Biochemist: A glycine sits in a loop near the target's C-terminus, its backbone available for hydrogen bonds amid leucines and basic residues. The target is glycerol dehydratase from Bacillales, possibly one domain of it, and the binder is a helical minibinder of 91 residues.

The target sequence is MNKSSIYITILYNSALPPNQIQEVCAGLEEEGVPFLLQKWDKAGSFIELGKEAASRSPLEVGIGIDQNEDLCVHHDKLKQEEPYLQDKLQNGRTLGKNAARLIKGLPLSL

The starting binder is SNLDEMRETLESGEELLKKLKEEGAPPEKIETVRKGIEVARQRYEVVKKVSEAGGSVHEAILQAFKELVSEDFLAFQVALHKYRKELAAQQ

This is the structural model for those sequences.
Amino acid sequence: MNKSSIYITILYNSALPPNQIQEVCAGLEEEGVPFLLQKWDKAGSFIELGKEAASRSPLEVGIGIDQNEDLCVHHDKLKQEEPYLQDKLQNGRTLGKNAARLIKGLPLSL
Amino acid sequence: SNLDEMRETLESGEELLKKLKEEGAPPEKIETVRKGIEVARQRYEVVKKVSEAGGSVHEAILQAFKELVSEDFLAFQVALHKYRKELAAQQ
């Protein structure tokens, strides 16, 4: 297996404070799931960003974070609008951890 | 360990499946959970074999996700998470 093909994309609105984005990344790092962090300069909801992030991700799962500090974990081919997980950016570390655990098939943190 | 937590997922999944059948949940929900458990079991067995051979559990887990991902598996995990939250709230 090519290691460059095992990661998820995080798309975040470029207006957001970098230290809060780093907390989402820390959650993923705690669980050992690689990620690619990318800015999003356009308008878009966290749901739209989550689906776009998933479409860019080899694992077909992505994280979207919009200018209102809403974020989600979404899937490239999920037909419903509701993402798998969603939260406020203030809880970003827990969301990042649970995104990784969702991928790994482990119990999500309560 | 991650293997222990994967086994925990299987055990909790079987509990949820039993509860859904006893409550007469919609057949579609029961089938999603059943299929999710089967994928979870396949992933567990693959990772367990790698661990027994002295390989990296972490890398095996990520490889298993890439090879075995399904909407049923992810939906099952979300359903299981909600179930565990409900149980915790009943204390």

Structural biologist: That is target G105, which the binder's first and fourth helices both reach. The structures here, and every call on whether binding rises, falls or holds, are computed rather than measured. Each trial mutates the best binder so far, the parent, and is compared with it.

Biochemist: What is your verdict on E71P/Q77K: a help, a hindrance, or neither?

Structural biologist: Both lie in helix 4, where E71 rests against target L78, and Q77 touches target L102 and G105 and hydrogen-bonds to the L106 backbone. A predicted hindrance, so the parent stays. The proline meets target H75, K77 and Y84, and the lysine adds a bond to the G105 backbone, but binder T9 and R43 each lose a hydrogen bond. Positive charge may be unwelcome near target R101 and K104, though this trial cannot separate the mutations.

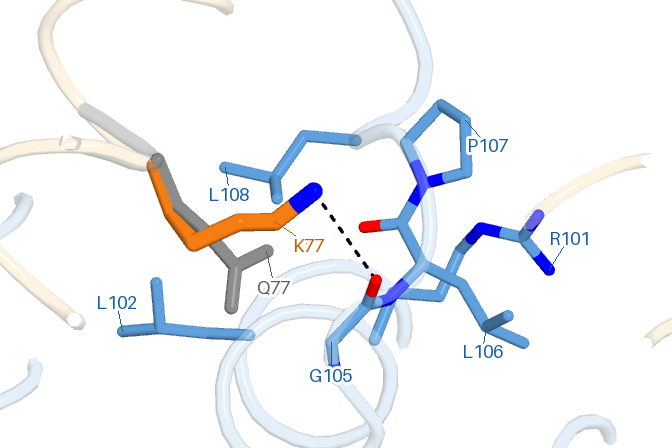
Q77K beside target L102, G105 and L106, with the old side chain gray, the new one orange and target residues blue. In every panel, a dashed line is a polar contact in that particular model; the text counts only contacts that most of the models share.

Biochemist: True or false: I61R/L74A/Q77L strengthens binding.

Structural biologist: I61 in helix 3 lies against target K104, L74 in helix 4 against target H75, Y84 and L102, and Q77 bonds to the glycine's loop. False; predicted binding gets far weaker, and the set is dropped. Arginine puts like charge beside K104, alanine reaches only Y84, and leucine cannot make the glutamine's hydrogen bond. Any of these could contribute.

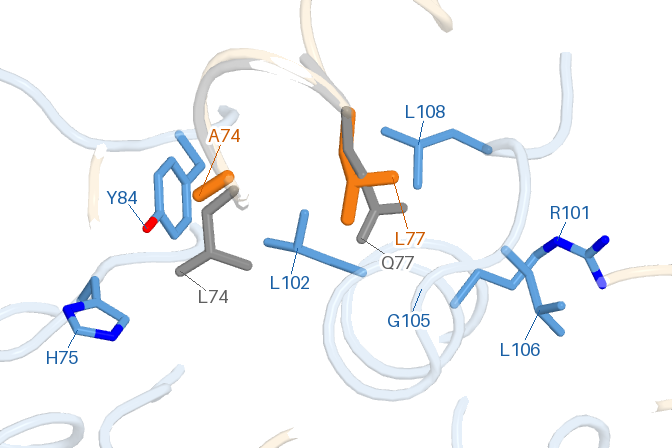
Q77L and L74A with target H75, Y84, L102 and G105.

Biochemist: What happens if we go with K66F?

Structural biologist: K66, in helix 3, hydrogen-bonds to target S5 and leans on L59. Modelled binding is roughly unchanged, so lysine stays. The ring contacts target P58 and L59, perhaps repaying the lost bond with nonpolar contact.

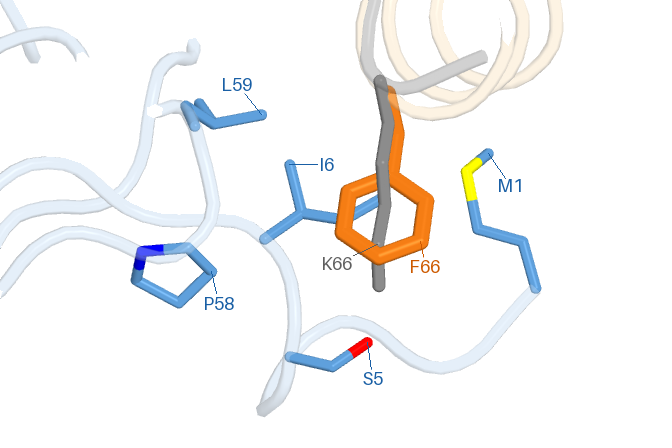
K66F near target S5, P58 and L59.

Biochemist: Say whether E71P alone hurts or helps.

Structural biologist: Again, the glutamate's partner is target L78. It helps in the prediction, and this becomes the parent. Proline nestles against target H75 and K77, and its backbone hydrogen-bonds to Y84. Proline often suits the start of a helix and may steady this one. Binder T9 and R43 lose the same bonds as before, which points to Q77K as the earlier liability.

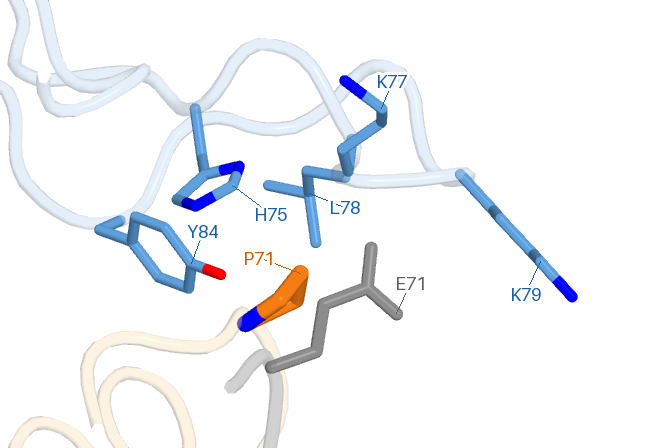
E71P among target H75, K77, L78 and Y84.

Biochemist: Is S70D a help, a hindrance, or neither?

Structural biologist: S70 sits in the loop before helix 4, with no lasting target contact. Neither, by the prediction, and it is not kept. Aspartate also finds no partner. Neighbouring binder V69 picks up target L59 and H75, to no evident benefit.

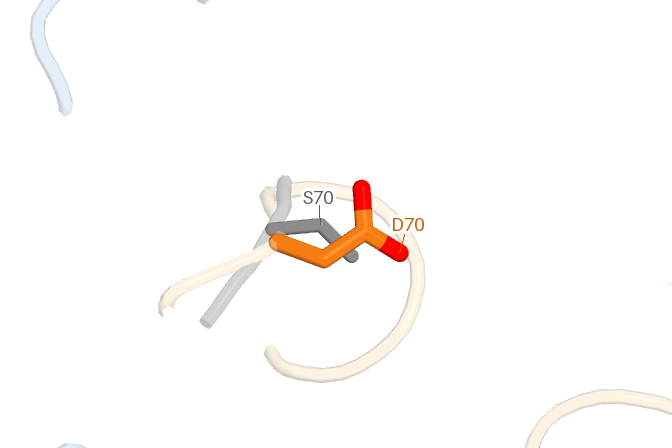
S70D, with no target residue close enough to draw.

Biochemist: True or false: H81F improves binding.

Structural biologist: H81, in helix 4, lies on target L108 and L110. False; computed binding is essentially unchanged, and histidine stays. Phenylalanine keeps both leucines and adds target L85, but a greasier ring alone seems to offer little.

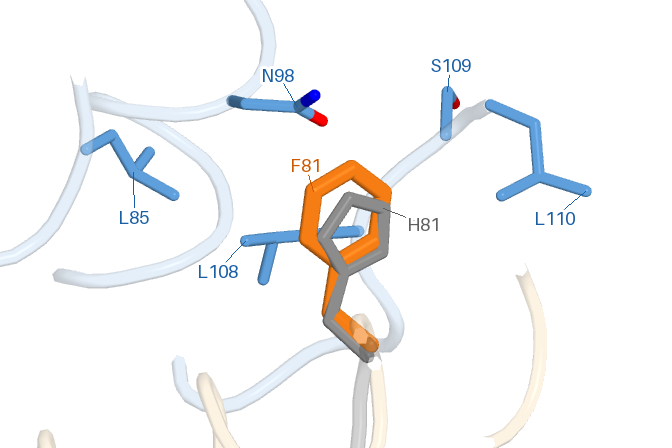
H81F beside target L85, L108 and L110.

Biochemist: What does A88L do to binding?

Structural biologist: A88, late in helix 4, only grazes target L110. Nothing much is predicted to change, so the parent stands. Leucine makes fuller contact with L110, possibly too near the interface's edge to matter.

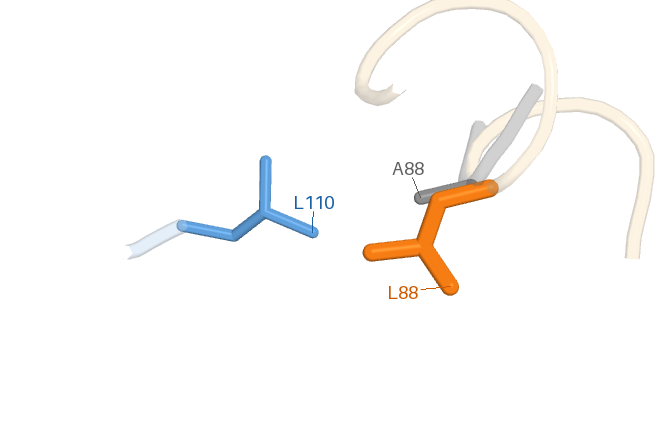
A88L next to target L110.

Biochemist: Does N2I/T9Y hurt or help?

Structural biologist: Both are in helix 1, N2 brushing target K104 and L106, and T9 now only skimming G105, L106 and P107. It hurts predicted binding badly and is discarded. Isoleucine hardly reaches L106, while tyrosine presses on G105 through P107, and binder E5 loses P107. The large ring may crowd that loop, but its effect is not isolated.

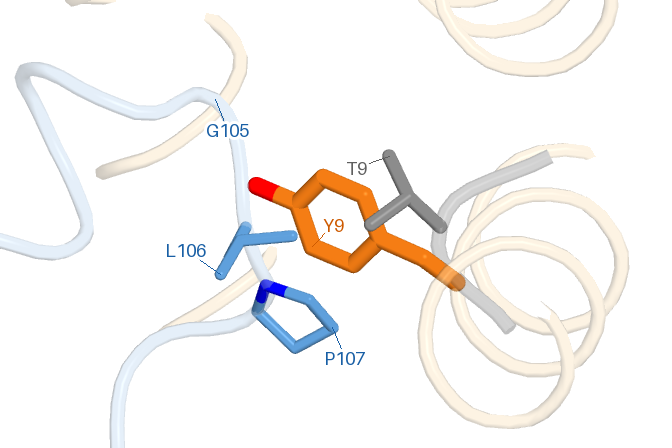
T9Y against target G105, L106 and P107.

Biochemist: Could you give me your verdict on L74D?

Structural biologist: In this parent, L74 sits against target Y84 and L102. A large hindrance, as modelled, so leucine stays. Aspartate hydrogen-bonds to Y84 but leaves L102, and binder P71 loses its H75 contact and its bond to Y84. One new hydrogen bond probably cannot pay for stripping water from a charge in a nonpolar spot.

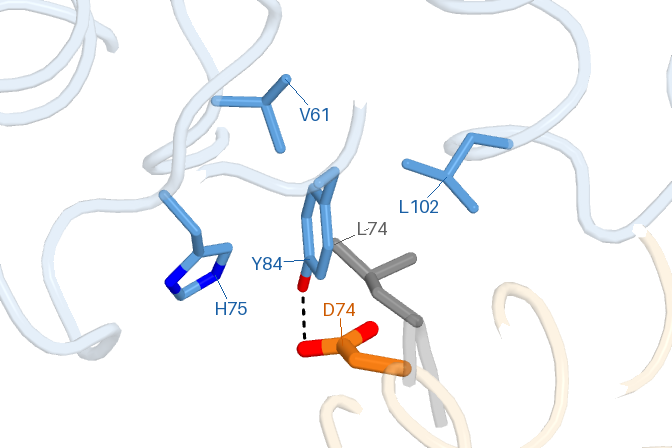
L74D among target V61, H75, Y84 and L102.

Biochemist: True or false: R84W/A88I tightens binding.

Structural biologist: In helix 4, R84 hydrogen-bonds to the backbone of target L108, and A88 just reaches L110. False; expected binding is about the same, and neither is kept. Tryptophan finds no stable contact, isoleucine settles on L110, and binder T9 and R43 regain their bonds to the target backbone. Gains and losses may cancel.

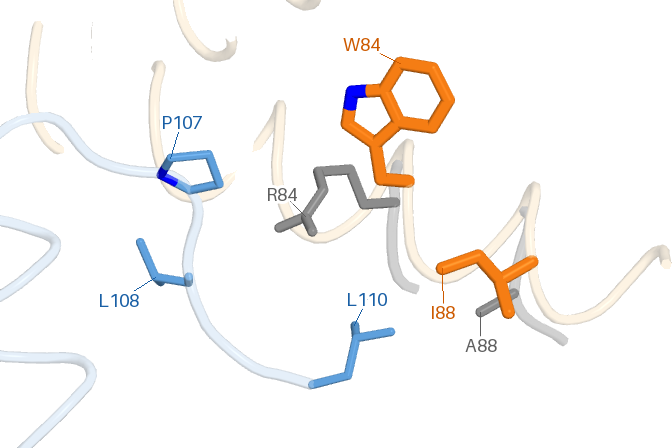
R84W and A88I near target P107, L108 and L110.

Biochemist: What happens with M6V/I61D/F73Q?

Structural biologist: M6 in helix 1 lightly touches target L106, I61 rests on target K104, and F73 in helix 4 covers G105. Predicted binding gets weaker, so the parent holds. Valine remains marginal, both new polar residues disengage, and binder F65 loses target L59 and I103. Lost nonpolar packing is a plausible cause, though no single mutation can be blamed.

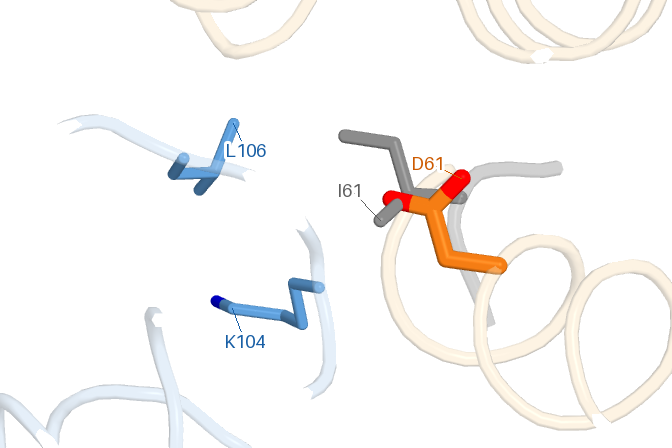
I61D beside target K104 and L106.

Biochemist: Say whether N2E/H58D hurts or helps.

Structural biologist: N2 is at the fringe of target K104 and L106, and H58 in helix 3 lies on target G32. Neither, computationally, and the pair is left behind. Glutamate forms a salt bridge with K104 and contacts L106, but approaches the like charge of target E31, while aspartate lets go of G32. That looks like an even trade.

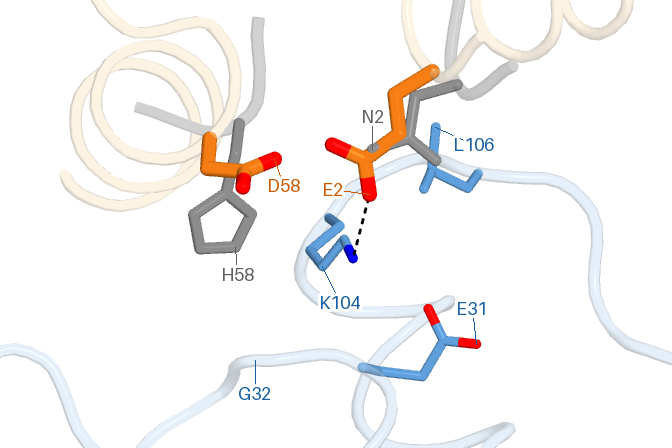
N2E and H58D with target E31, G32, K104 and L106.

Biochemist: A help, a hindrance, or neither: H58F/A75E/H81Y?

Structural biologist: H58 contacts target G32, A75 in helix 4 grazes target Y84, and H81 meets L108 and L110. A major predicted hindrance, so the parent is retained. Phenylalanine adds target K104, tyrosine adds L85, and glutamate still scarcely reaches Y84. These contacts don't explain the drop.

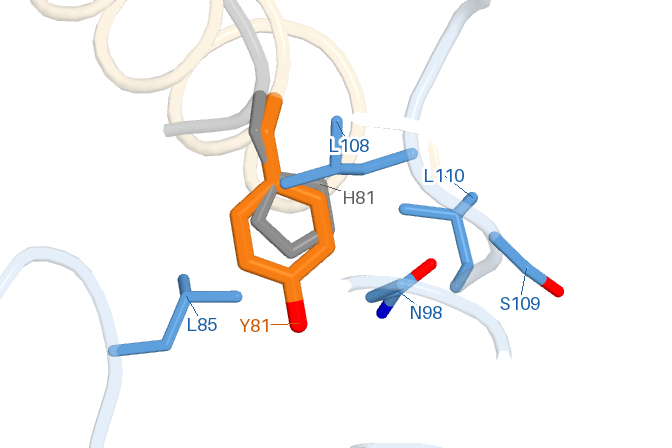
H81Y near target L85, N98, L108 and L110.

Biochemist: True or false: R43M/Q77M/H81Y strengthens binding.

Structural biologist: R43 in helix 2 now only brushes target I103 through G105. Q77 touches L102 and G105 and, in this parent, bonds to the backbones of target R101 and L102, while H81 has its two leucines. True, predicted binding improves, and all three join the parent. Binder M43 remains peripheral, M77 lies along L102, G105 and L106, Y81 adds L85, and T9 regains its bond to G105. Flexible, uncharged methionine may fit that leucine-rich surface, but the credit belongs to the set. H81Y is evidently tolerable here, casting suspicion on H58F or A75E in the previous trial.

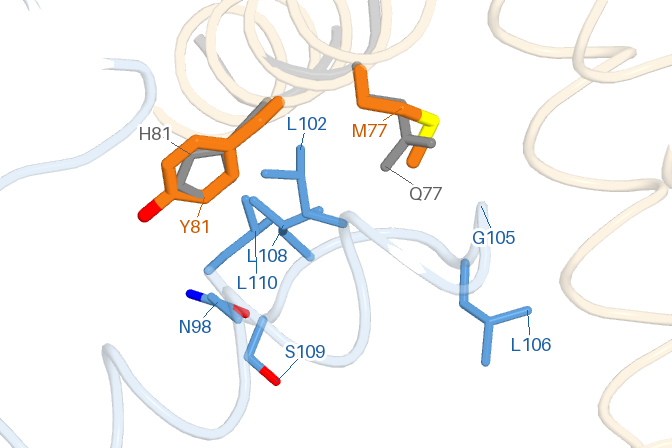
Q77M and H81Y with target L102, G105, L106, L108 and L110.

Biochemist: What happens if we go with N2E/S56N/K66F?

Structural biologist: N2 skims target K104 and L106, S56 is in a loop with no regular target partner, and K66 holds target S5 and L59. Computed binding is roughly unchanged, and so the parent stays. Glutamate again pairs with K104 close to E31, asparagine stays unengaged, and phenylalanine swaps S5 for target M1 and P58. These seem to be the same balanced exchanges as before.

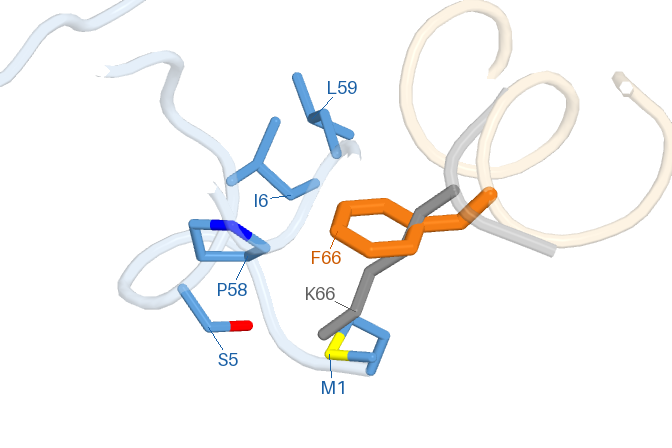
K66F with target M1, S5, P58 and L59.

Biochemist: Does Q42K/V69G hurt or help?

Structural biologist: Q42 in helix 2 has no persistent target contact, and V69, in the loop before helix 4, just brushes target E60 and H75. It helps, by the prediction, and both are carried forward. Neither new residue engages the target, so contacts offer no explanation. Glycine might let the loop turn more easily, but that is conjecture.

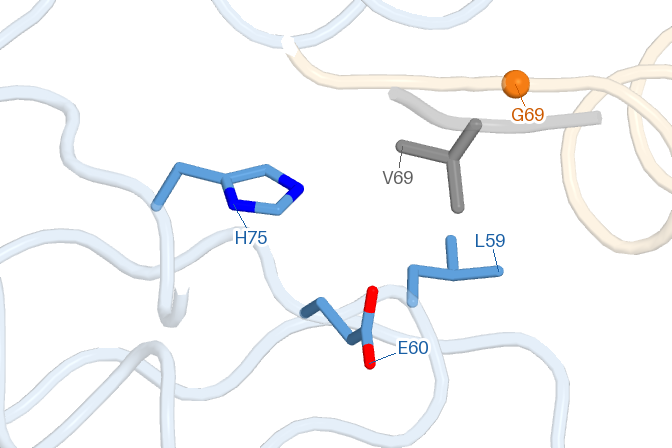
V69G near target L59, E60 and H75.

Biochemist: Your verdict on M43G/L62Q/F65W?

Structural biologist: M43 lightly meets target I103 and K104. In helix 3, L62 rests on target I6, and F65 on target L59, V61 and I103. A hindrance in the model, and not adopted. Glycine loses contact, glutamine keeps I6, and tryptophan misses V61. The binder shifts on the target, and its T9 and H58 lose their hydrogen bonds. The bigger ring may fit poorly, or glycine may loosen helix 2.

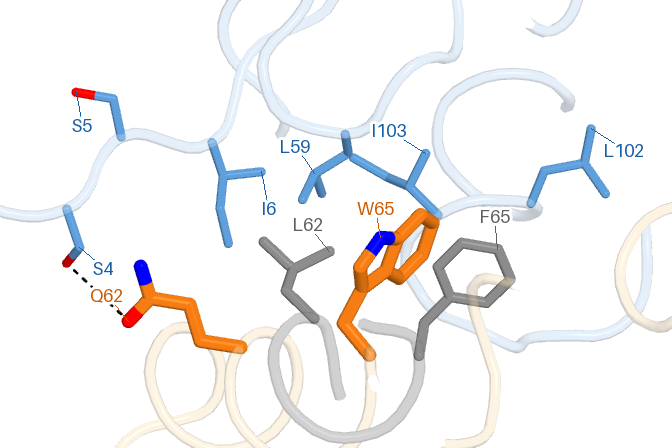
L62Q and F65W near target I6, L59 and I103, with the old binder laid onto the new pose.

Biochemist: True or false: L74A alone strengthens binding.

Structural biologist: L74 still lies against target Y84 and L102. False; predicted binding gets weaker, and leucine stays. Alanine reaches both, but binder M77 loses L102. As aspartate also fares poorly here, the position seems to need nonpolar bulk.

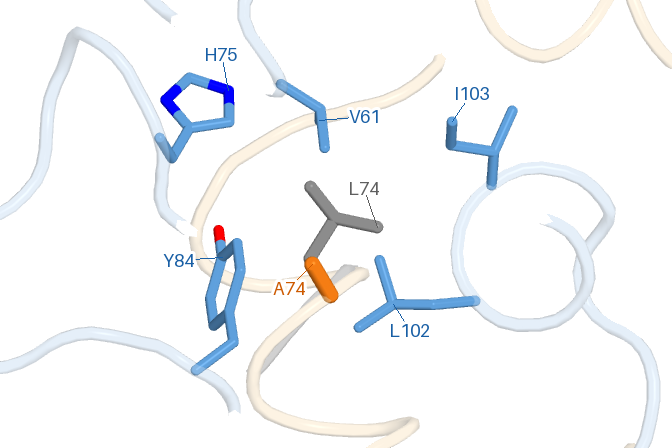
L74A among target H75, Y84, L102 and I103.

Biochemist: Which design comes out best overall?

Structural biologist: The one carrying Q42K/R43M/V69G/E71P/Q77M/H81Y. It is predicted to be far better than the start, with a confidently modelled interface.

Its sequence is SNLDEMRETLESGEELLKKLKEEGAPPEKIETVRKGIEVARKMYEVVKKVSEAGGSVHEAILQAFKELGSPDFLAFMVALYKYRKELAAQQ

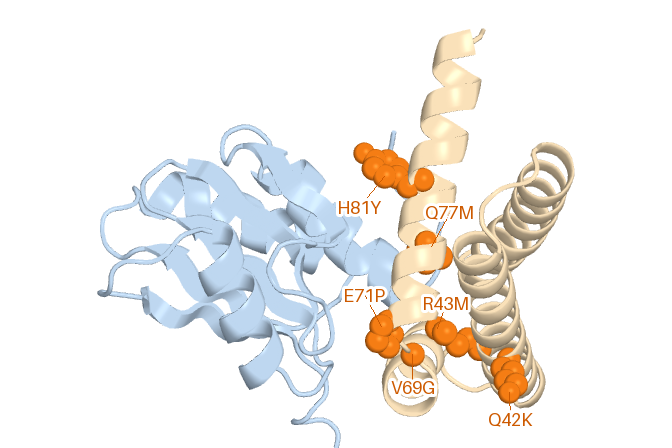
The whole final complex, target pale blue and binder pale orange, with side chains that differ from the start as orange spheres.

Biochemist: So what does this target want from a binder?

Structural biologist: The predictions favor a largely nonpolar face on helix 4. The clearest evidence is for proline at 71, against target H75, K77 and Y84, and leucine at 74, against Y84 and L102. Methionine at 77 and tyrosine at 81 suit the target's leucines, though they gain only as a set with R43M, just as Q42K and V69G gain only as a pair.

Around that face, the favored binder keeps hydrophobic I61, L62, F65 and F73, a salt bridge from E5 to target R101, and hydrogen bonds from T9, H58 and R84 to the target backbone.

The predictions disfavor aspartate or alanine at binder 74 and lysine at 77. Combined mutations also warn, less certainly, against either charge at 61 and larger residues at 9 or 65. Extra nonpolar contact at 66 or 88 brings no predicted gain by itself.